Q: What stands out at the binding site on the DUF6935 domain-containing protein from Eubacteriales, the target here?

A: A phenylalanine on one of its helices. It is greasy and aromatic, and the starting binder, a small two-helix protein, gathers several side chains around it. Nearby are charged helix residues, a strand edge with tyrosines, and loops carrying another tyrosine and a tryptophan.

Q: Here are the two sequences, each numbered from its first residue.
Target: MTESFTFDTIPENSTQLEGMLQLSTPFETAALSVLVFCHYEKNAEETFEMIDRLKGPAPLSNFDKQFLNERLKGKEYKPFSFFEGATPSNNYTPDKPYRISVSDNPYSYTNEGYATVYLKSNGADSPRPITLRQKGDKWYLWQISFLSDIKLPAKDDAWS
Starting binder: MLTKEEKEFLEEMEDFFEDAMEYAAEIKKNPDDEDSLEAAEYVYNLTAQILEMMNAFDEANDPGDDIKEMIEQLEDKKEELLFFIRFKKKKRRR

Co-folded model of the target and the binder:
Amino acid sequence: MTESFTFDTIPENSTQLEGMLQLSTPFETAALSVLVFCHYEKNAEETFEMIDRLKGPAPLSNFDKQFLNERLKGKEYKPFSFFEGATPSNNYTPDKPYRISVSDNPYSYTNEGYATVYLKSNGADSPRPITLRQKGDKWYLWQISFLSDIKLPAKDDAWS
Amino acid sequence: MLTKEEKEFLEEMEDFFEDAMEYAAEIKKNPDDEDSLEAAEYVYNLTAQILEMMNAFDEANDPGDDIKEMIEQLEDKKEELLFFIRFKKKKRRR
């Protein structure tokens, strides 16, 4: 199953994010999580504060932040790569408004209370996983696995 | 025997497994950090989640030896993490 989401803007802080929070489905929370990471290039600390809101009862640890910084510092294009129109050849500049698709498979719900759904990057050959965790009627960001092995933009590829 | 969708699932699981191993490597670099126990418990749970999905796929499709090797490697890592967790808990009680 595939669901698409369209966003007019990238939230810049927790106040703006609050007006966008529904967290009603794993698909919705996954899409919003990727969008929030697009702010990392402008302000990593504000982005982590927003991600903590999406993670709810399980905020980012120091290891989480160190891990994310290793994957994103100097590689801020990665979250944009999941949006329509963003390709290595255009340095991952997405179309406006921002549109992203999220998919599941027969194994997405194997773990009770969790959902692993998939994001297609225009810089990767296979979809990337992201895991959401249910609490009550809400789905919170649990595992961030989608930011590895995304092809360099053309401007940064020495062999392009 | 494997469909295009099944091959894609195996690639997704391989990426997920590699991501979990990179996270575990970061914990090992800072083993005395005060958050290292919570982080180790988190990645242990993550490896268990990946195993559940891979075992469900293996049971349904019987895709051959490659997934069984991945399952074995992940089981080994999960046991290493469990040993580390037990060691950390013993030290905290003192």
């Amino acid at each position: 199953m595939t669901e698409s989401f369209t966003f007019d803007t990238i939230p810049e802080n927790s106040t703006q994010l609050e007006g966008m929070l529904q967290l009603s489905t794993p698909f919705e929370t996954a899409a919003l999580s990727v969008l929030v990471f697009c702010h990392y290039e402008k302000n990593a600390e504000e982005t982590f504060e927003m991600i903590d809101r999406l993670k709810g009862p399980a905020p980012l640890s120091n290891f989480d932040k160190q891990f994310l910084n290793e994957r994103l510092k100097g590689k801020e294009y990665k979250p944009f790569s999941f949006f329509e129109g963003a390709t290595p050849s255009n340095n991952y500049t997405p179309d406006k408004p921002y549109r992203i698709s999220v998919s599941d498979n027969p194994y997405s719900y194997t773990n009770e209370g969790y959902a692993t759904v998939y994001l297609k990057s225009n810089g990767a050959d296979s979809p990337r996983p992201i895991t959401l965790r249910q609490k009550g009627d809400k789905w919170y960001l649990w595992q961030i696995s989608f930011l590895s092995d995304i092809k360099l933009p053309a401007k940064d590829d020495a062999w392009s | 025997m494997l469909t295009k969708e099944e091959k894609e699932f195996l690639e997704e699981m391989e990426d997920f497994f590699e991501d979990a191993m990179e996270y575990a490597a970061e914990i090992k670099k800072n083993p005395d950090d005060e958050d290292s126990l919570e982080a180790a418990e988190y990645v242990y749970n993550l490896t268990a989640q990946i195993l559940e999905m891979m075992n469900a796929f293996d049971e349904a499709n019987d895709p051959g030896d490659d997934i069984k090797e991945m399952i074995e490697q992940l089981e080994d890592k999960k046991e290493e993490l469990l040993f580390f967790i037990r060691f950390k808990k013993k030290k905290r009680r003192r």

A: The phenylalanine is the target's Phe63. The loop tyrosine is Tyr107, and the tryptophan is Trp142. Everything said here about structures and outcomes comes from computation; none of it has been measured in a laboratory.

Q: The starting binder is the first reference. Its Phe57, on helix 2, packs against the target's Tyr107. The change is F57A. True or false: this mutant is predicted to outperform the reference in binding the target.

A: False; it is predicted to underperform by a wide margin. The model finds no pose it trusts, so there are no new contacts to read. Alanine has no ring to lay against Tyr107, which probably matters. The reference stays.

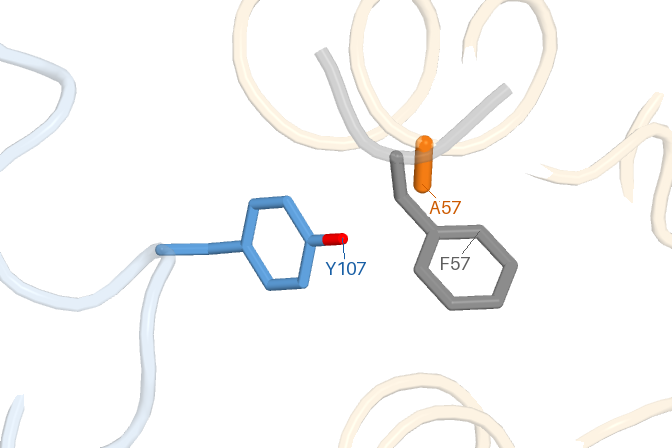
F57A beside the target's Tyr107, with the old side chain gray, the new one orange and the target's residues blue, laid onto the earlier pose. The close-ups each come from a single predicted structure, whose polar contacts are dashed; the description keeps to bonds found in a majority of the models.

Q: Next, four changes together: Y23K, E26K, N30F and F57L. In the binder, Tyr23 packs on the target's Phe63 and Phe67 and hydrogen-bonds to Asp64. Glu26 sits near Glu70, a like charge. Asn30 packs on Phe63, and Phe57 on Tyr107. How does this mutant bind compared with the reference?

A: Much more weakly, by prediction, and without a dependable pose. Two aromatic rings are lost, at 23 and 57, which is a likely handicap beside aromatic target residues. The group can't show how much each change costs. The reference is unchanged.

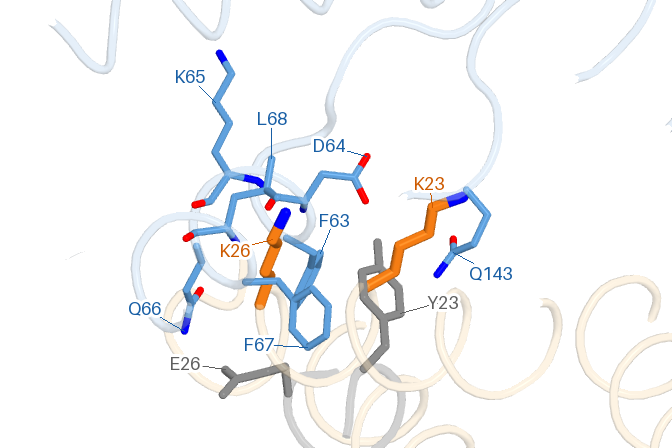
Y23K and E26K near the target's Phe63, Asp64, Phe67 and Gln143, laid onto the earlier pose.

Q: Binder Asp35, at the start of helix 2, packs on the target's Phe63. Briefly: D35Q and predicted binding?

A: Impairs it, severely. Again the model commits to no placement. Glutamine is still polar but has no negative charge, so the charge may be what matters here. The reference stays.

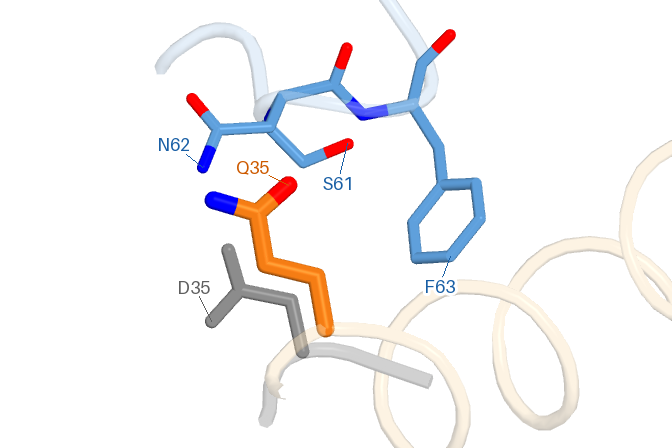
D35Q near the target's Ser61, Asn62 and Phe63, laid onto the earlier pose.

Q: Now E8D, E22F, Y23F and Q49G together. Binder Glu8 packs on the target's Pro127. Glu22 packs on Phe67 and forms a salt bridge with Arg71. Tyr23 packs on Phe63 and Phe67 and hydrogen-bonds to Asp64. Gln49 packs on Asn111 and Tyr114, while its backbone hydrogen-bonds to Asn111. Suppose all four were present. Would this be a poorer binder?

A: Yes, a far poorer one is predicted, with no reliable pose. E22F gives up the charge that pairs with Arg71, one plausible cost among several that this mutant can't separate. The reference stays.

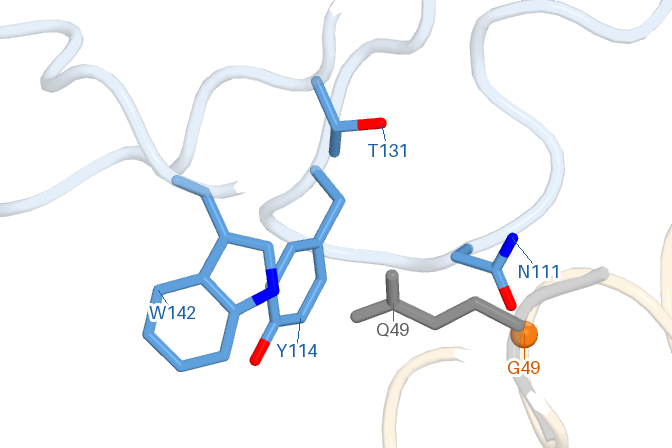
Q49G near the target's Asn111, Tyr114, Thr131 and Trp142, laid onto the earlier pose.

Q: Take position 49 alone, with the same glutamine contacts to the target's Asn111 and Tyr114. Does Q49V favour predicted binding or disfavour it?

A: Disfavours it, strongly. No trustworthy pose emerges. Valine is shorter than glutamine, so it may not reach far enough to fill the space. The reference stays.

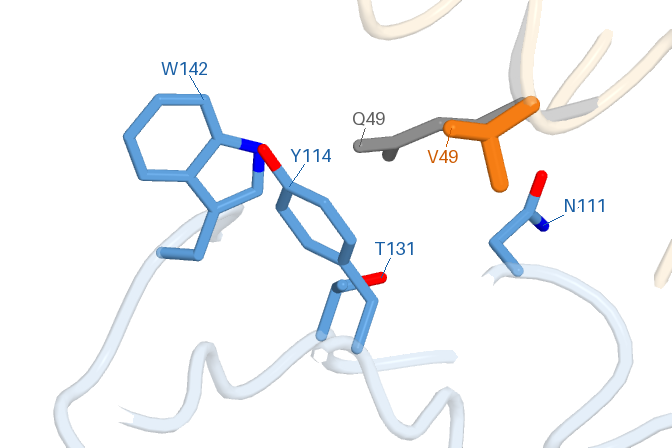
Q49V near the target's Asn111, Tyr114, Thr131 and Trp142, laid onto the earlier pose.

Q: Binder Glu12, on helix 1, packs on the target's Tyr118 and Pro127. Does predicted binding rise after E12M?

A: Yes, it rises. Met12 packs on the same two residues, even though Phe16 and Asp19 lose contacts with Gln143. An uncharged, flexible side chain probably suits a tyrosine and a proline better than a carboxylate does. E12M is carried forward into the new reference.

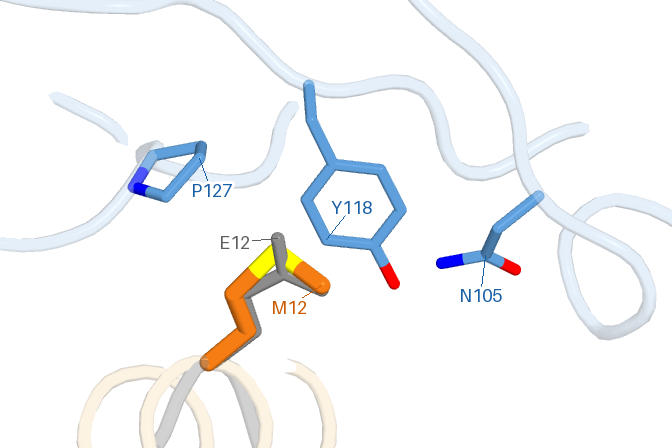
E12M near the target's Asn105, Tyr118 and Pro127.

Q: In that reference, binder Ser36 only grazes the target's Phe63. True or false: the S36R mutant is predicted to outperform it.

A: False; it is predicted to underperform. Arg36 makes no lasting contact with the target, although Asp19 gains a hydrogen bond to Ser148. A long, charged side chain seems to find no partner here. The reference keeps Ser36.

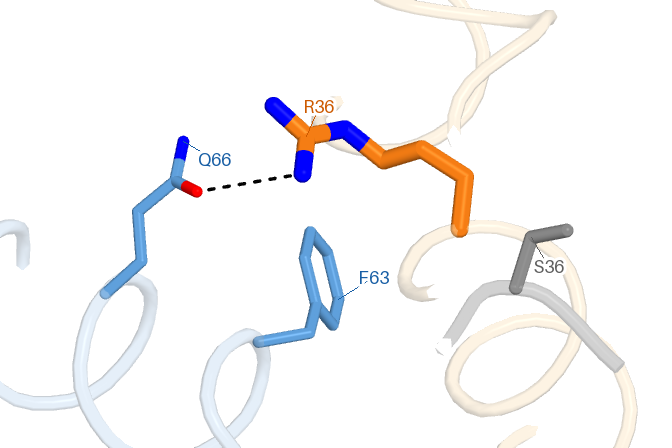
S36R near the target's Phe63 and Gln66.

Q: Back to binder Phe57, which packs on the target's Tyr107. How does the F57I mutant bind compared with the reference?

A: Far more weakly, the model expects, and with no settled pose. Isoleucine is greasy and fairly bulky but not aromatic. Together with F57A, this suggests that the ring itself matters. The reference is unchanged.

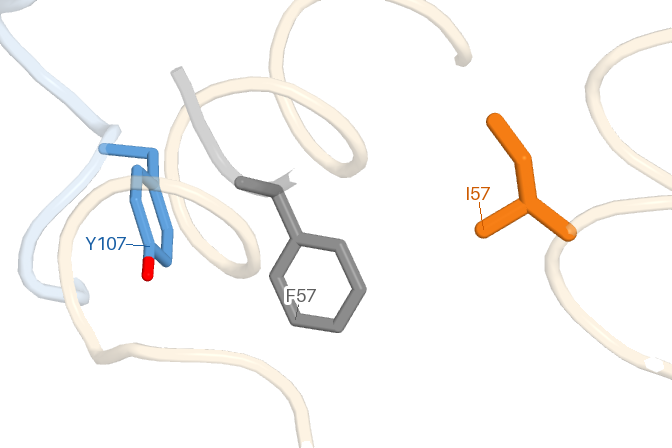
F57I beside the target's Tyr107, laid onto the earlier pose.

Q: Position 49 again: Gln49 still packs on the target's Asn111 and Tyr114, with its backbone bonded to Asn111. Briefly: Q49I and predicted binding?

A: Improves it. Ile49 packs on Asn111 and Tyr114 and adds Trp142. Elsewhere, Asp19 and Glu22 gain hydrogen bonds to Ser148, while Glu22 loses its packing on Phe67. Isoleucine is greasy like valine but longer, which may let it reach the tryptophan. One caution is that Q49V was tried without E12M. Q49I joins E12M in the reference.

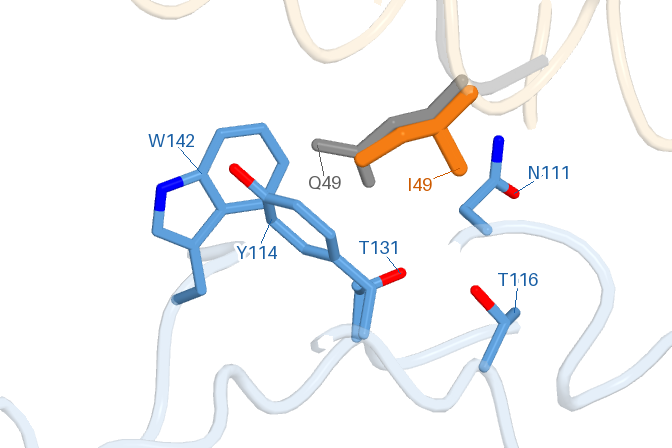
Q49I near the target's Asn111, Tyr114, Thr116, Thr131 and Trp142.

Q: Binder Glu38, on helix 2, just brushes the target's Pro59 and Ser61. Suppose E38M were present. Would this be a poorer binder?

A: Yes, a far poorer one is predicted, and the pose is unreliable. Such slight contacts don't explain so large a drop, so the cause stays open. The reference keeps Glu38.

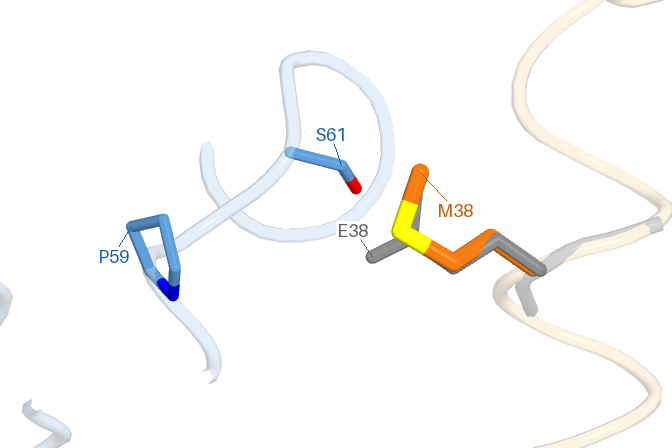
E38M near the target's Pro59 and Ser61, laid onto the earlier pose.

Q: Four together: F16L, D35W, I49Q and N61V. Binder Phe16 packs on the target's Thr116, Pro129 and Gln143. Asp35 packs on Ser61 and Phe63, and its side chain hydrogen-bonds to the backbone of Asn62 and Phe63. Ile49 packs on Asn111, Tyr114 and Trp142. Asn61 hydrogen-bonds to Tyr107. Does this set favour predicted binding or disfavour it?

A: Disfavours it, heavily, with no pose to rely on. D35W removes the acid that bonds to the Phe63 stretch, and D35Q alone is already costly in the predictions. That makes it a suspect, but the set can't single it out. The reference stays.

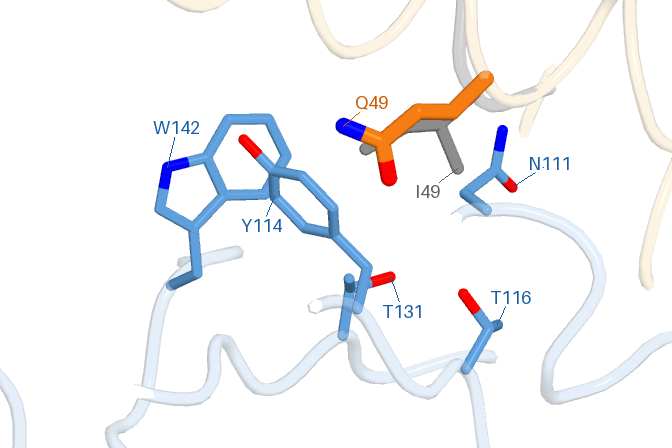
I49Q near the target's Asn111, Tyr114, Thr116, Thr131 and Trp142, laid onto the earlier pose.

Q: Binder Glu34, in the loop between the helices, scarcely meets the target's Asn62. Does predicted binding rise after E34A?

A: No, it stays about flat. Ala34 has no steady contact, and Glu22 loses its hydrogen bond to Ser148. Glu34 had little contact to lose, which fits the small effect. The reference keeps Glu34.

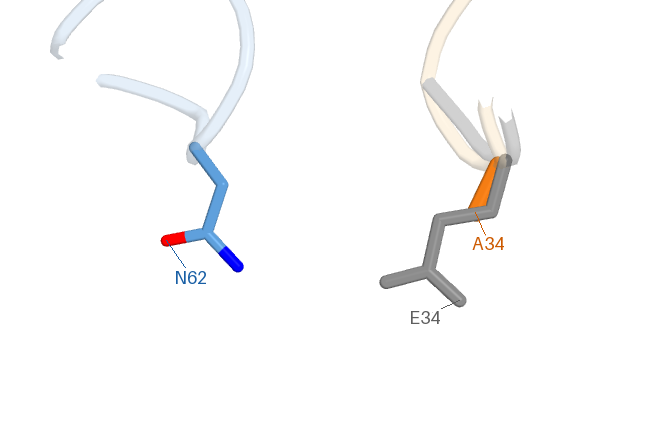
E34A near the target's Asn62.

Q: Another four: F16Q, E34P, N45Q and E52G. Binder Phe16 packs on the target's Thr116, Pro129 and Gln143. Glu34 scarcely meets Asn62. Asn45 packs on Trp142. Glu52 packs on Asn111 and hydrogen-bonds to it. True or false: this mutant is predicted to outperform the reference.

A: True, it is predicted to outperform it. Gln16 keeps Pro129 and hydrogen-bonds to Thr131 and Gln143. Gln45 packs on Tyr114 as well as Trp142. Pro34 makes no steady contact, and Gly52 has only faint ones. Asp19 also gains a salt bridge with Arg128, and Tyr42 a hydrogen bond to Ser145. A polar side chain at 16 plausibly suits its polar neighbors, but the gain belongs to the set. All four changes enter the reference.

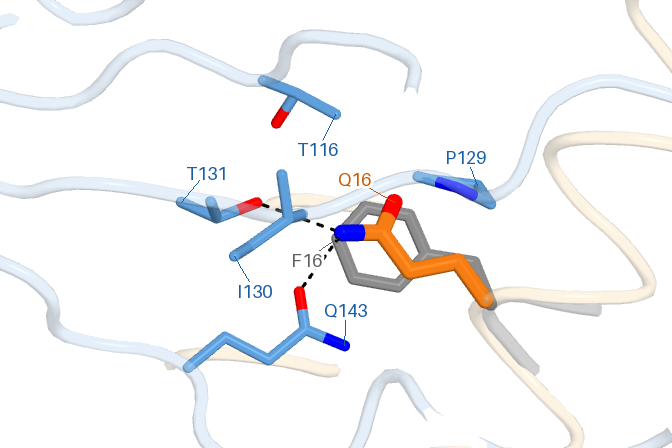
F16Q near the target's Thr116, Pro129, Ile130, Thr131 and Gln143.

Q: Binder Leu46 packs on the target's Trp142 and Gln143. How does the L46F mutant bind compared with the reference?

A: More weakly, by prediction. Phe46 packs on the same two residues, and Asp19 gains a salt bridge with Arg71. However, Met13 loses Tyr118, while Asp15 and Gln16 lose hydrogen bonds to Ser126 and Thr131. The bulkier ring may disturb the fit around it. The reference keeps Leu46.

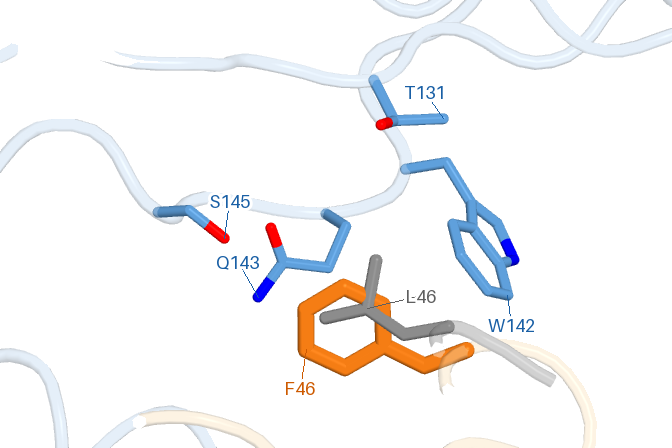
L46F near the target's Thr131, Trp142, Gln143 and Ser145.

Q: Binder Tyr42 packs on the target's Trp142 and Gln143. It also hydrogen-bonds to the backbone of Ile144 and to Ser145. Briefly: Y42H and predicted binding?

A: Impairs it. His42 still packs on Trp142 and bonds to Gln143, but the links to Ile144 and Ser145 are gone. Histidine is smaller than tyrosine, so it may not be able to serve all those neighbors at once. The reference keeps Tyr42.

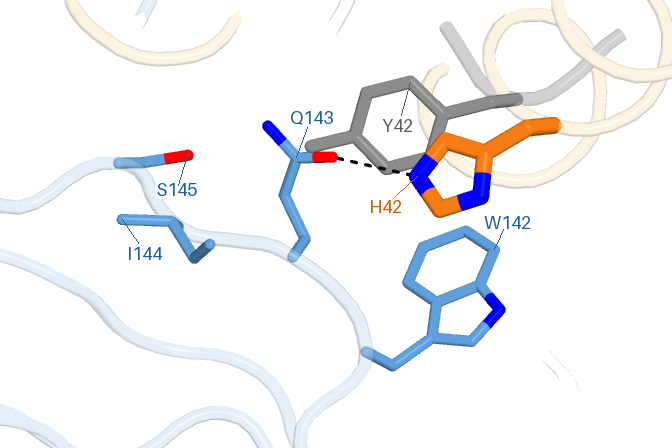
Y42H near the target's Trp142, Gln143, Ile144 and Ser145.

Q: Binder Asp15 hydrogen-bonds to the target's Ser126 and forms a salt bridge with Arg128, but it also lies near Asp149, a like charge. Suppose D15T were present. Would this be a poorer binder?

A: No, about as good as before, the model expects. Thr15 packs on Arg128 and Pro129. Losing the salt bridge may be offset by removing the repulsion from Asp149. With no gain, the reference keeps Asp15.

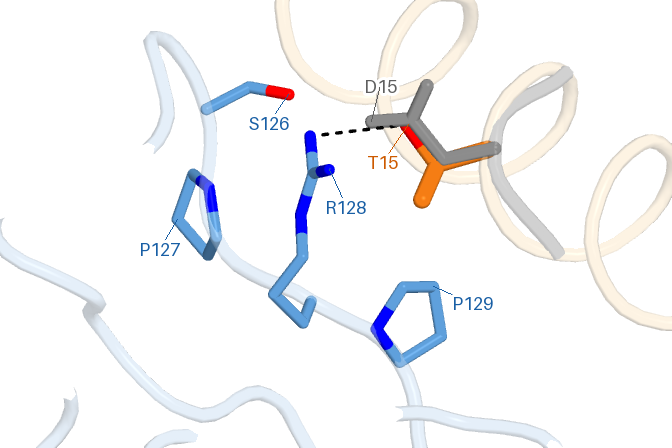
D15T near the target's Ser126, Pro127, Arg128 and Pro129.

Q: Which design is the overall best?

A: The reference carrying E12M, Q49I, F16Q, E34P, N45Q and E52G. It is predicted to bind far better than the starting binder, and its modelled interface is confident.
Final binder: MLTKEEKEFLEMMEDQFEDAMEYAAEIKKNPDDPDSLEAAEYVYQLTAIILGMMNAFDEANDPGDDIKEMIEQLEDKKEELLFFIRFKKKKRRR

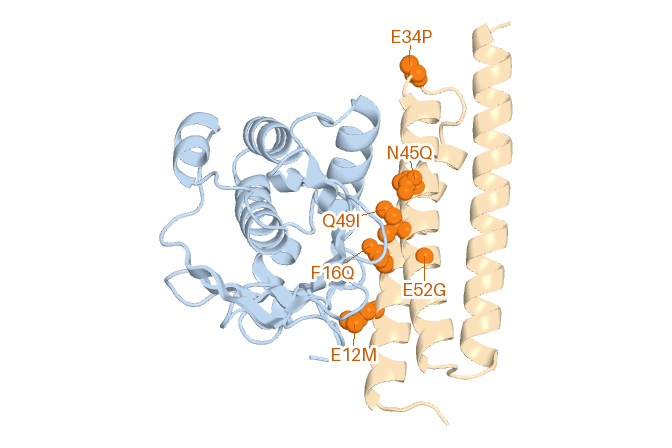
The whole final complex, with the target pale blue, the binder pale orange, and the side chains that differ from the start shown as orange spheres.

Q: What, then, does this target want from a binder?

A: The predictions favor an aromatic ring at binder position 57, against Tyr107; alanine and isoleucine each fail there alone, and leucine fails within a group. They favor an acid at 35, beside Phe63, since glutamine alone is costly. Near Trp142, they prefer tyrosine at 42 to histidine, and leucine at 46 to phenylalanine.

At 49, isoleucine looks best, reaching Asn111, Tyr114 and Trp142. Valine does badly, though on an earlier reference, and glycine and a return to glutamine fail only within groups. At 12, methionine suits Tyr118 and Pro127 better than glutamate.

Glutamine at 16 and 45, proline at 34 and glycine at 52 are supported only as a set. Tyr23, against Phe63 and Phe67, and Glu22, paired with Arg71, look useful, but their replacements are tried only in groups.

Position 15 accepts aspartate or threonine, and alanine at 34 changes little. What to avoid is arginine at 36, where it finds no partner, and methionine at 38, for reasons the contacts don't reveal.